# Side-chain substitutions in a minibinder against a DeoR-type protein

A helical valine, flanked by aromatic side chains of the starting binder, marks the site on the target, a bacterial HTH deoR-type domain-containing protein. All structures and binding effects here are computed, not measured.

Target sequence: MNTTDRRMEIINILLVRRRTTARELAEEFGVTTRTIRNDIQALSPGYPIYTQQGGAGGIFIGEDYKPYINTLSSDELDTLCEIYRQAEGTHKKILLQILNKYGPDKLEV

Starting 67-residue minibinder: MPVYIYVYEAEYRGRRYTFVYDEKSKKAYVYIDGKYDGPMFFSSLKRMLRFLRRNGFKFRLIEKRER

Structure prediction before any mutation:
């Protein structure tokens, strides 16, 4: 696993676990804790990662972190889908265009 | 060569996940308990499945369709 792939997977881990430690990541990836700390330092300019000391400490990602620029939020998507289901004619066509442009690639999930 | 979209249903820490993986964009669109939660990036389907397995997701393929 190269450095870029490891760093991307660290972000994915933080998105699902919300908290981890350098020791846990080092064990999972088969690298030193120094390597993990270098990874976290390299990621910090682009991601809201923070660390805390002590027994309840670790590596965290901000709870409000949204990795998608120029995409719909969950509330925006839900709202537009509801309006789309009730819309007719030109409004329905334009709403579908908006959902296709800014939403997930598929609307049927 | 056809490019596929894969839909996986999963469970993790008592929550139902749906991962909609698009082979072309390398994005998994993630839904948690039916609500869209945003994309995650995986370089291949194999890497996404490895990630799910390593992190303790219980998952299964529910749909495969050509893009």
């Amino acid at each position: 696993m190269n450095t870029t792939d490891r760093r991307m997977e660290i972000i994915n881990i933080l998105l699902v676990r919300r908290r981890t430690t350098a020791r846990e990541l080092a064990e999972e990836f088969g690298v030193t804790t120094r390597t993990i700390r270098n990874d976290i330092q390299a990621l910090s300019p682009g991601y809201p990662i923070y660390t805390q000391q002590g027994g309840a400490g670790g590596i965290f990602i901000g709870e409000d972190y949204k990795p998608y620029i120029n995409t719909l939020s969950s509330d925006e998507l839900d709202t537009l889908c509801e309006i789309y289901r009730q819309a007719e004619g030109t409004h329905k066509k334009i709403l579908l265009q908006i959902l296709n442009k800014y939403g997930p690639d598929k609307l049927e999930v | 060569m056809p490019v596929y979209i894969y839909v996986y249903e999963a469970e993790y820490r008592g929550r139902r996940y749906t991962f909609v993986y698009d082979e072309k964009s390398k994005k998994a669109y993630v839904y948690i308990d039916g609500k869209y939660d945003g994309p995650m990036f995986f370089s291949s389907l194999k890497r996404m499945l490895r990630f799910l397995r390593r992190n303790g997701f219980k998952f299964r393929l529910i749909e495969k369709r050509e893009r």

That valine is target V16. Below, substituted residues are the binder's and their contact partners are the target's. Each variant is compared with the working design, the best so far.

## 1. Positions 31, 47 and 51

The substitutions are Y to L at position 31, R to T at 47 and F to I at 51. Y31 contacts V109; on the binder's helix, R47 pairs with D5 and F51 covers E9, N12, I13 and V16. Predicted affinity stands far below the starting design's. No reliable pose emerges, so the cause is unresolved.

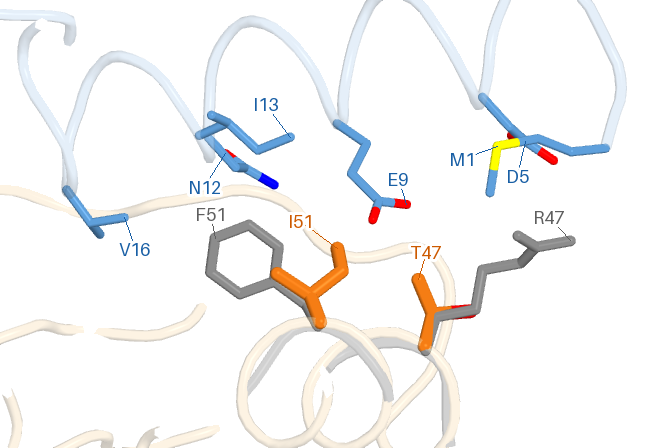
F to I at 51 and R to T at 47, overlaid on the earlier pose near target D5, N12 and V16 (old side chains gray, new orange, target blue). The close-ups each come from a single predicted structure, whose polar contacts are dashed; the text goes by what most predictions agree on, which may be fewer bonds.

## 2. Positions 18, 41, 47 and 65

T18 and F41 become L, R47 becomes F and R65 becomes E. F41 meets M8 and N12, R47 pairs with D5, and the others graze the target's tail. With these installed, the binder is predicted to prove inferior. The pose shifts; L41 keeps its contacts, but F47 trades a salt bridge for packing, possibly a poor exchange against aspartate.

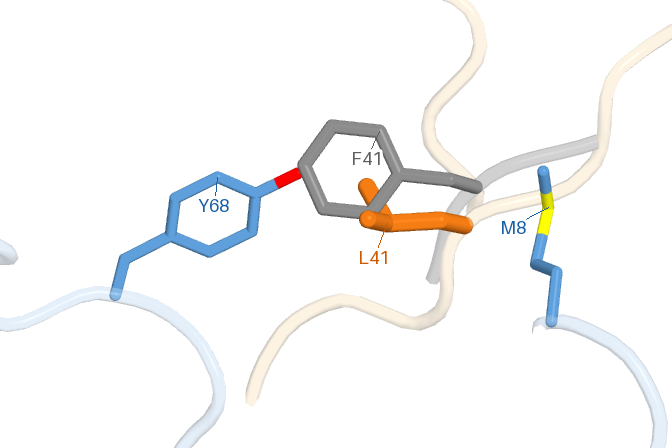
F to L at 41, with target M8 and Y68.

## 3. Positions 37, 57 and 67

D37 becomes E, F57 becomes P and R67 becomes D. Only F57 has a firm contact, with V16. In the calculation, the set appears to compromise binding severely. The pose is uncertain; proline may disrupt strand 5.

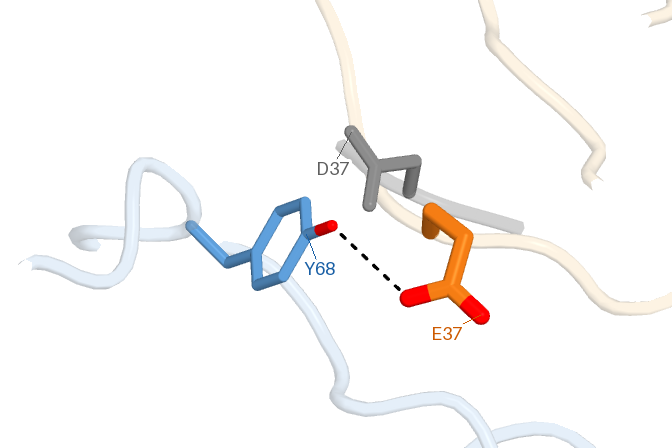
D to E at 37, with target Y68.

## 4. Positions 21, 22, 39 and 41

Y21 becomes F, D22 becomes N, P39 becomes V and F41 becomes Q. Y21 lacks contacts, D22 lies near the like-charged D105, P39 brushes P67 and Y68, and F41 meets M8 and N12. Relative to the working design, this is a better predicted binder, and it is carried forward.

N22 hydrogen-bonds to D105, presumably relieving repulsion. V39, with the amide hydrogen proline lacks, bonds backbone to backbone with P67 and packs against Y68 and I69. Q41 also reaches I69. No single substitution can be credited.

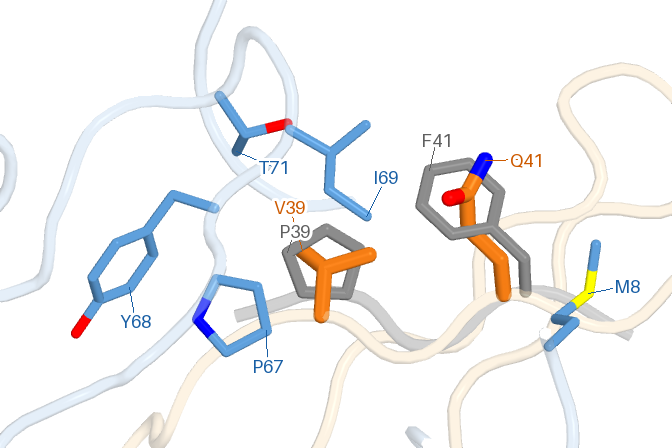
P to V at 39 and F to Q at 41, with target M8, P67, Y68 and I69.

## 5. Position 29

The sole substitution is Y to F at position 29, on strand 3 against T71, P104 and D105. Our model suggests that it enhances recognition, and it is retained. F29 keeps the same partners, while binder V39 gains T71. This spot may accommodate a ring better without a hydroxyl to desolvate.

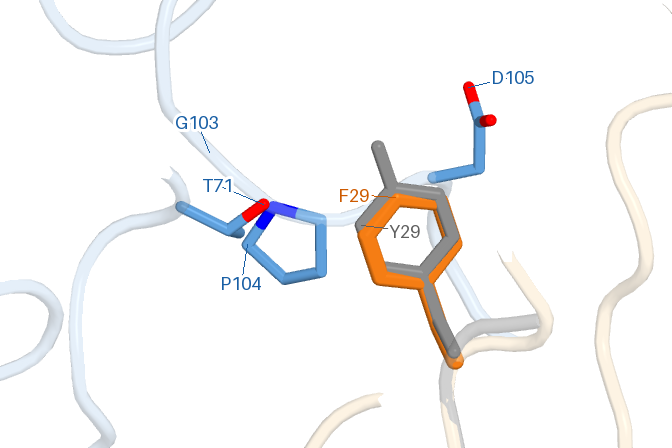
Y to F at 29, with target T71, P104 and D105.

## 6. Positions 7, 25 and 27

V7 becomes T, S25 becomes K and K27 becomes L. Only K27, on strand 3, engages the target, hydrogen-bonding to T71 and the I69 backbone. The set renders the binder far less potent in prediction. Leucine cannot make those bonds, a plausible cause, and binder Y36 and R65 also lose bonds to the target backbone.

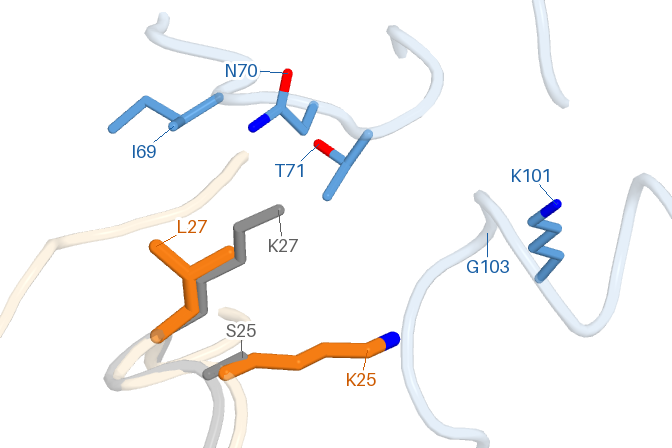
K to L at 27 and S to K at 25, with target I69, T71 and K101.

## 7. Positions 54, 55 and 67

R54 and R67 become K, and N55 becomes F. On the helix, R54 binds E9 and the E28 backbone, and N55 binds R17; R67 pairs with D105. Computed affinity stands well below the working design's. K67 keeps its pairing, but K54 loses E9 and F55 replaces a hydrogen bond with packing, suggesting that this charged patch prefers polar partners.

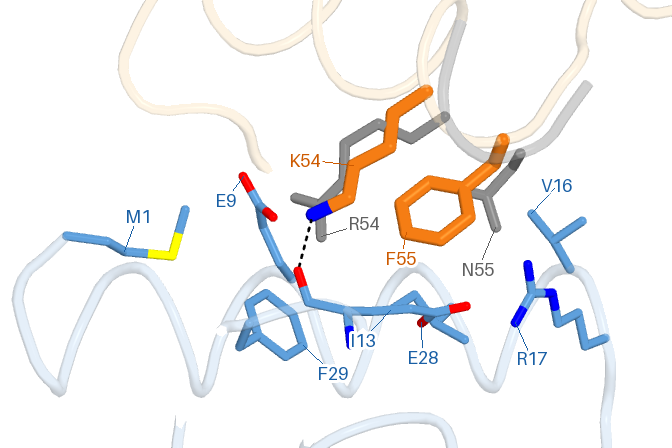
N to F at 55 and R to K at 54, with target E9, R17 and E28.

## 8. Positions 20, 36, 54 and 65

V20 becomes L, Y36 becomes F, and R54 and R65 become E. V20 touches D105, Y36 lies among Y68, L77 and P104 and bonds to the L72 backbone, R54 pairs with E9, and R65 holds the tail backbone. So modified, the binder is expected to prove inferior. F36 loses the L72 bond and E54 disengages, which may outweigh E65's new salt bridge with K106.

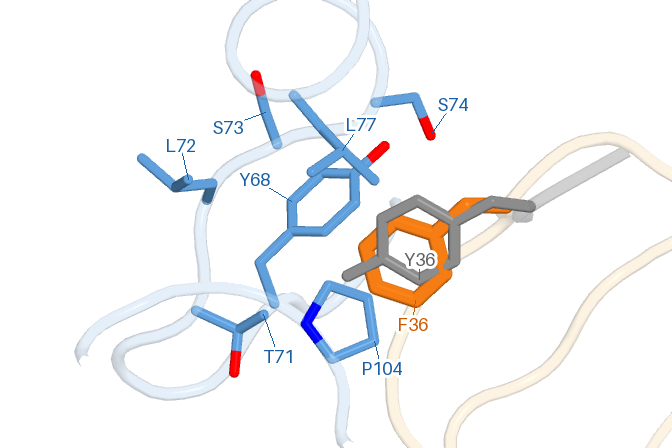
Y to F at 36, with target Y68, L72, L77 and P104.

## 9. Positions 36, 37 and 56

Y36 becomes F, D37 becomes N and G56 becomes R. On strand 4, Y36 bonds to L72 and D37 pairs with K66; G56 is contact-free. Computationally, the set appears to weaken binding sharply. F36 loses L72, L77 and P104, and N37 loses K66, so both hydroxyl and charge may help seat this strand.

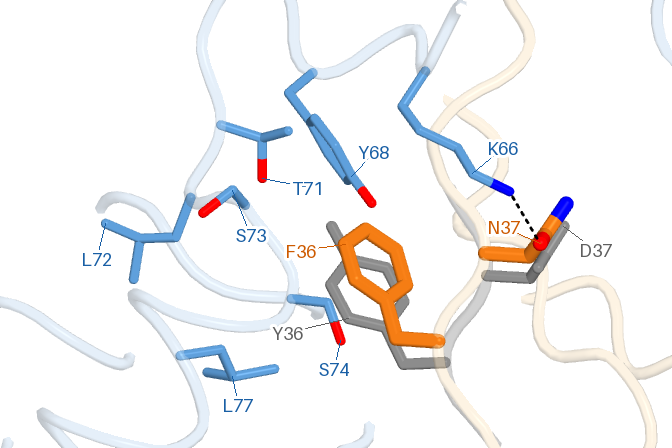
Y to F at 36 and D to N at 37, with target K66, Y68 and L72.

## 10. Positions 31, 41, 63 and 65

Y31 becomes K, Q41 becomes I, E63 becomes D and R65 becomes V. Y31 and R65 bond to the tail backbone, E63 skims the tail, and Q41 touches M8 and I69. Against the working design, this is a much poorer predicted binder. D63 pairs with K106, but I41 loses I69 and the backbone bonds from 31 and 65 vanish, probably loosening the tail.

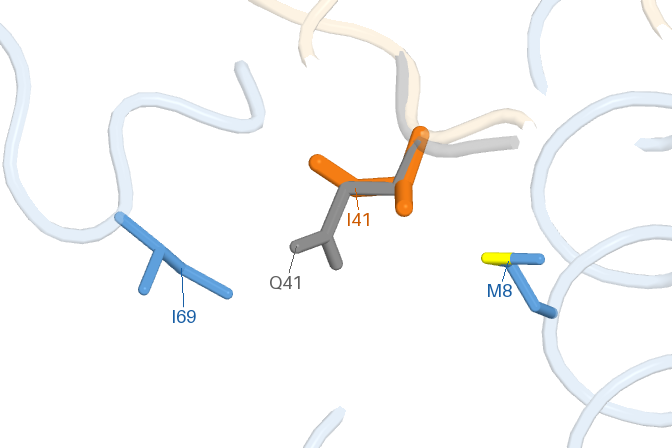
Q to I at 41, with target M8 and I69.

## 11. Positions 29, 31, 41 and 57

F29 becomes Y, Y31 becomes N, Q41 becomes H and F57 becomes D. Their partners include P104, L107, M8 and V16, respectively. Modelling suggests that the set greatly hinders recognition. Without a dependable pose, contacts cannot explain this, though aspartate seems ill suited to V16.

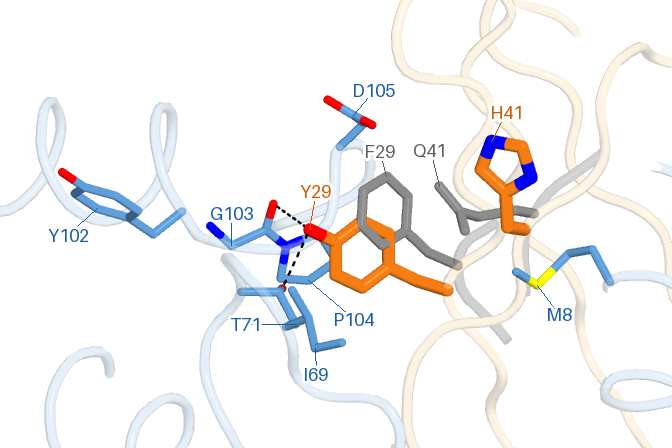
F to Y at 29 and Q to H at 41, with target M8, I69 and P104.

## 12. Positions 29, 37, 41 and 67

F29 becomes Y, D37 becomes N, Q41 becomes F and R67 becomes Q. They touch T71, K66, I69 and D105, respectively. The set leaves the binder much less potent in the model. Those contacts all fade, and undoing the favorable change at 29 likely contributes.

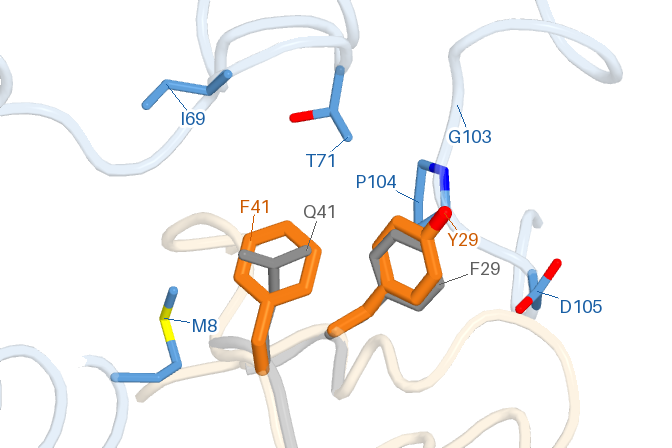
F to Y at 29 and Q to F at 41, with target M8, I69 and T71.

## 13. Positions 5, 27 and 47

I5 becomes E, K27 becomes P and R47 becomes K. I5 rests on D105, K27 binds I69 and T71, and R47 now only grazes M1. Predicted affinity falls far below the working design's. K47 pairs with D5, but P27 disengages and E5 sits near D105, probably repelling it.

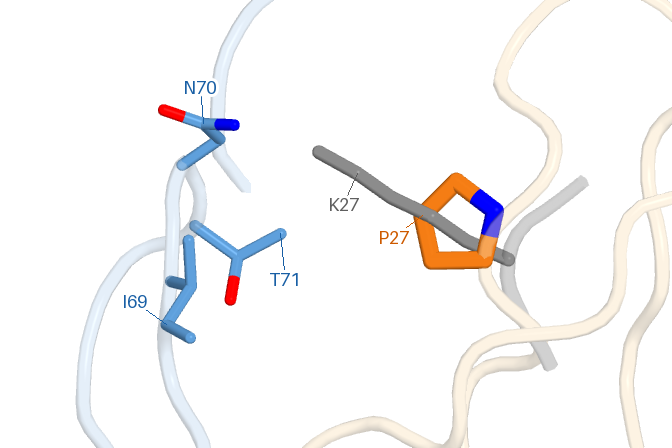
K to P at 27, with target I69, N70 and T71.

## 14. Positions 12, 27, 39 and 40

Y12 becomes F, K27 becomes R, V39 becomes Y and M40 becomes L. Y12 and M40 contact V16, K27 binds I69 and T71, and V39 bonds to P67. With these in place, the binder is predicted to prove greatly inferior. R27 loses T71, Y39 the P67 backbone bond, and L40 its V16 contact. Bulkier residues at 27 and 39 may crowd the target loop.

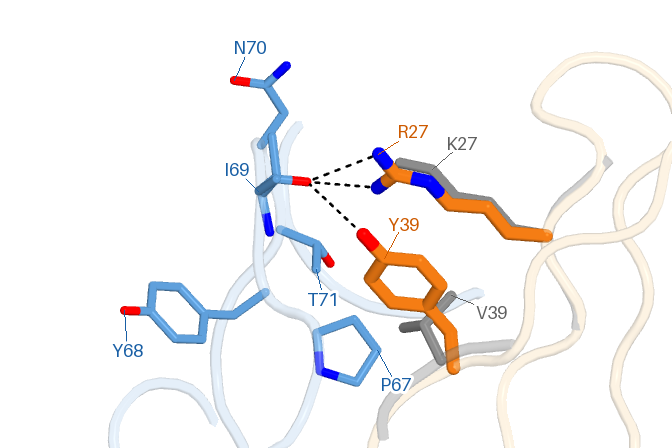
V to Y at 39 and K to R at 27, with target P67, I69 and T71.

## 15. Positions 18, 25, 38 and 67

T18 becomes I, S25 becomes K, G38 becomes F and R67 becomes Q. T18 touches L107, S25 is free, G38 skims P67 and Y68, and R67 pairs with D105. In the calculation, the set appears to boost binding, and it becomes the working design.

F38 packs against L15, K66 and P67, plausibly filling space glycine leaves empty, while K25 takes over the D105 salt bridge. The changes at 25 and 67 also occur in variants 6 and 12, respectively, so their effects cannot be judged alone.

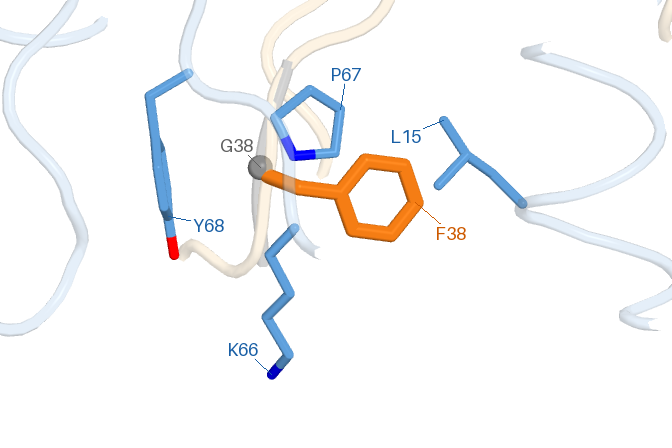
G to F at 38, with target L15, K66 and P67.

## 16. Positions 15, 19 and 48

R15 becomes N and F19 becomes L on strand 2, and M48 becomes F on the helix. None steadily touches the target. Relative to the working design, this is a better predicted binder, and it is kept. The new residues also lack contacts, so the gain is unexplained, though binder V7, V20 and Y31 adjust along the tail.

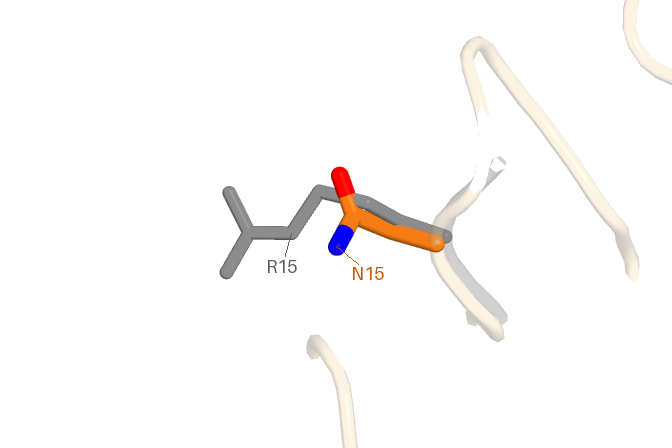
R to N at 15, with no target residue near enough to draw.

## 17. Positions 27, 29 and 35

K27 becomes T, F29 becomes S and K35 becomes N. K27 binds I69 and T71, F29 covers P104, and K35 binds S74 and D78. Our model suggests that the set hinders recognition. All three replacements largely disengage, probably because they are too short.

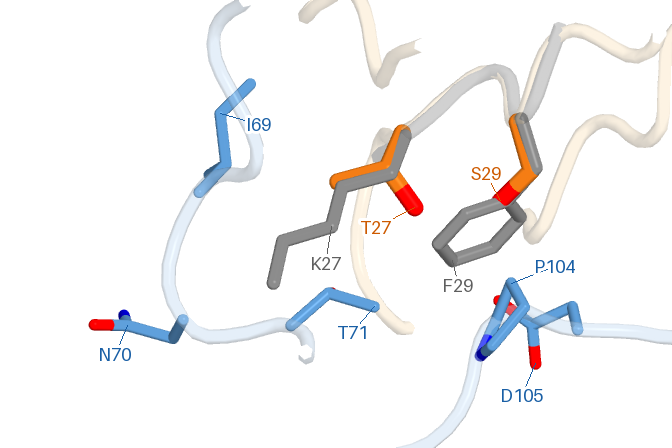
K to T at 27 and F to S at 29, with target I69, T71 and P104.

## What the predictions favor

The best design is variant 16, which also carries the substitutions of variants 4, 5 and 15. Its predicted binding far exceeds the starting design's, with a confidently modelled interface.

Final sequence: MPVYIYVYEAEYRGNRYILVFNEKKKKAFVYIDGKYDFVMQFSSLKRFLRFLRRNGFKFRLIEKREQ

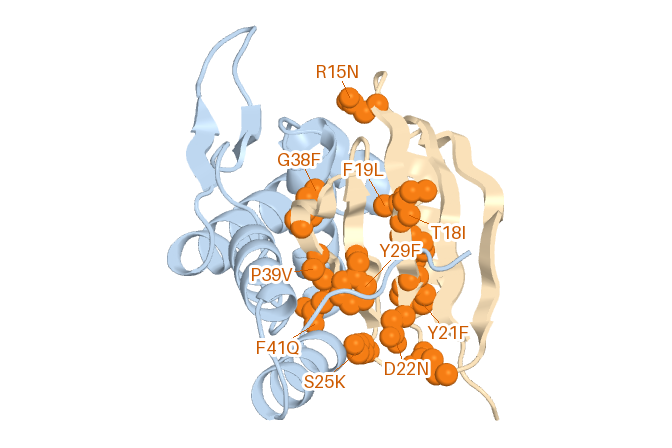
The final complex, with target pale blue, binder pale orange and side chains that differ from the start as orange spheres.

The predictions favor nonpolar cover for target V16 from binder Y12, M40, F51 and F57, with polar R47, R54 and N55 facing target D5, E28 and R17. Along the target's K66–S74 stretch, they favor the binder's long K27 donor, hydroxyl-bearing Y36, acidic D37, aromatic F38, compact V39 and Q41. Binder K35 complements target D78. At the target's tail, they favor binder F29 on P104, N22 and K25 beside D105, and Y31 and R65 bonding to the backbone.

They disfavor acidic residues near target D105, proline in the binder's contacting strands, and removal of these hydrogen-bond donors or the rings over target V16. Only F29 is tested alone; the other preferences are inferred from contacts and combined substitutions.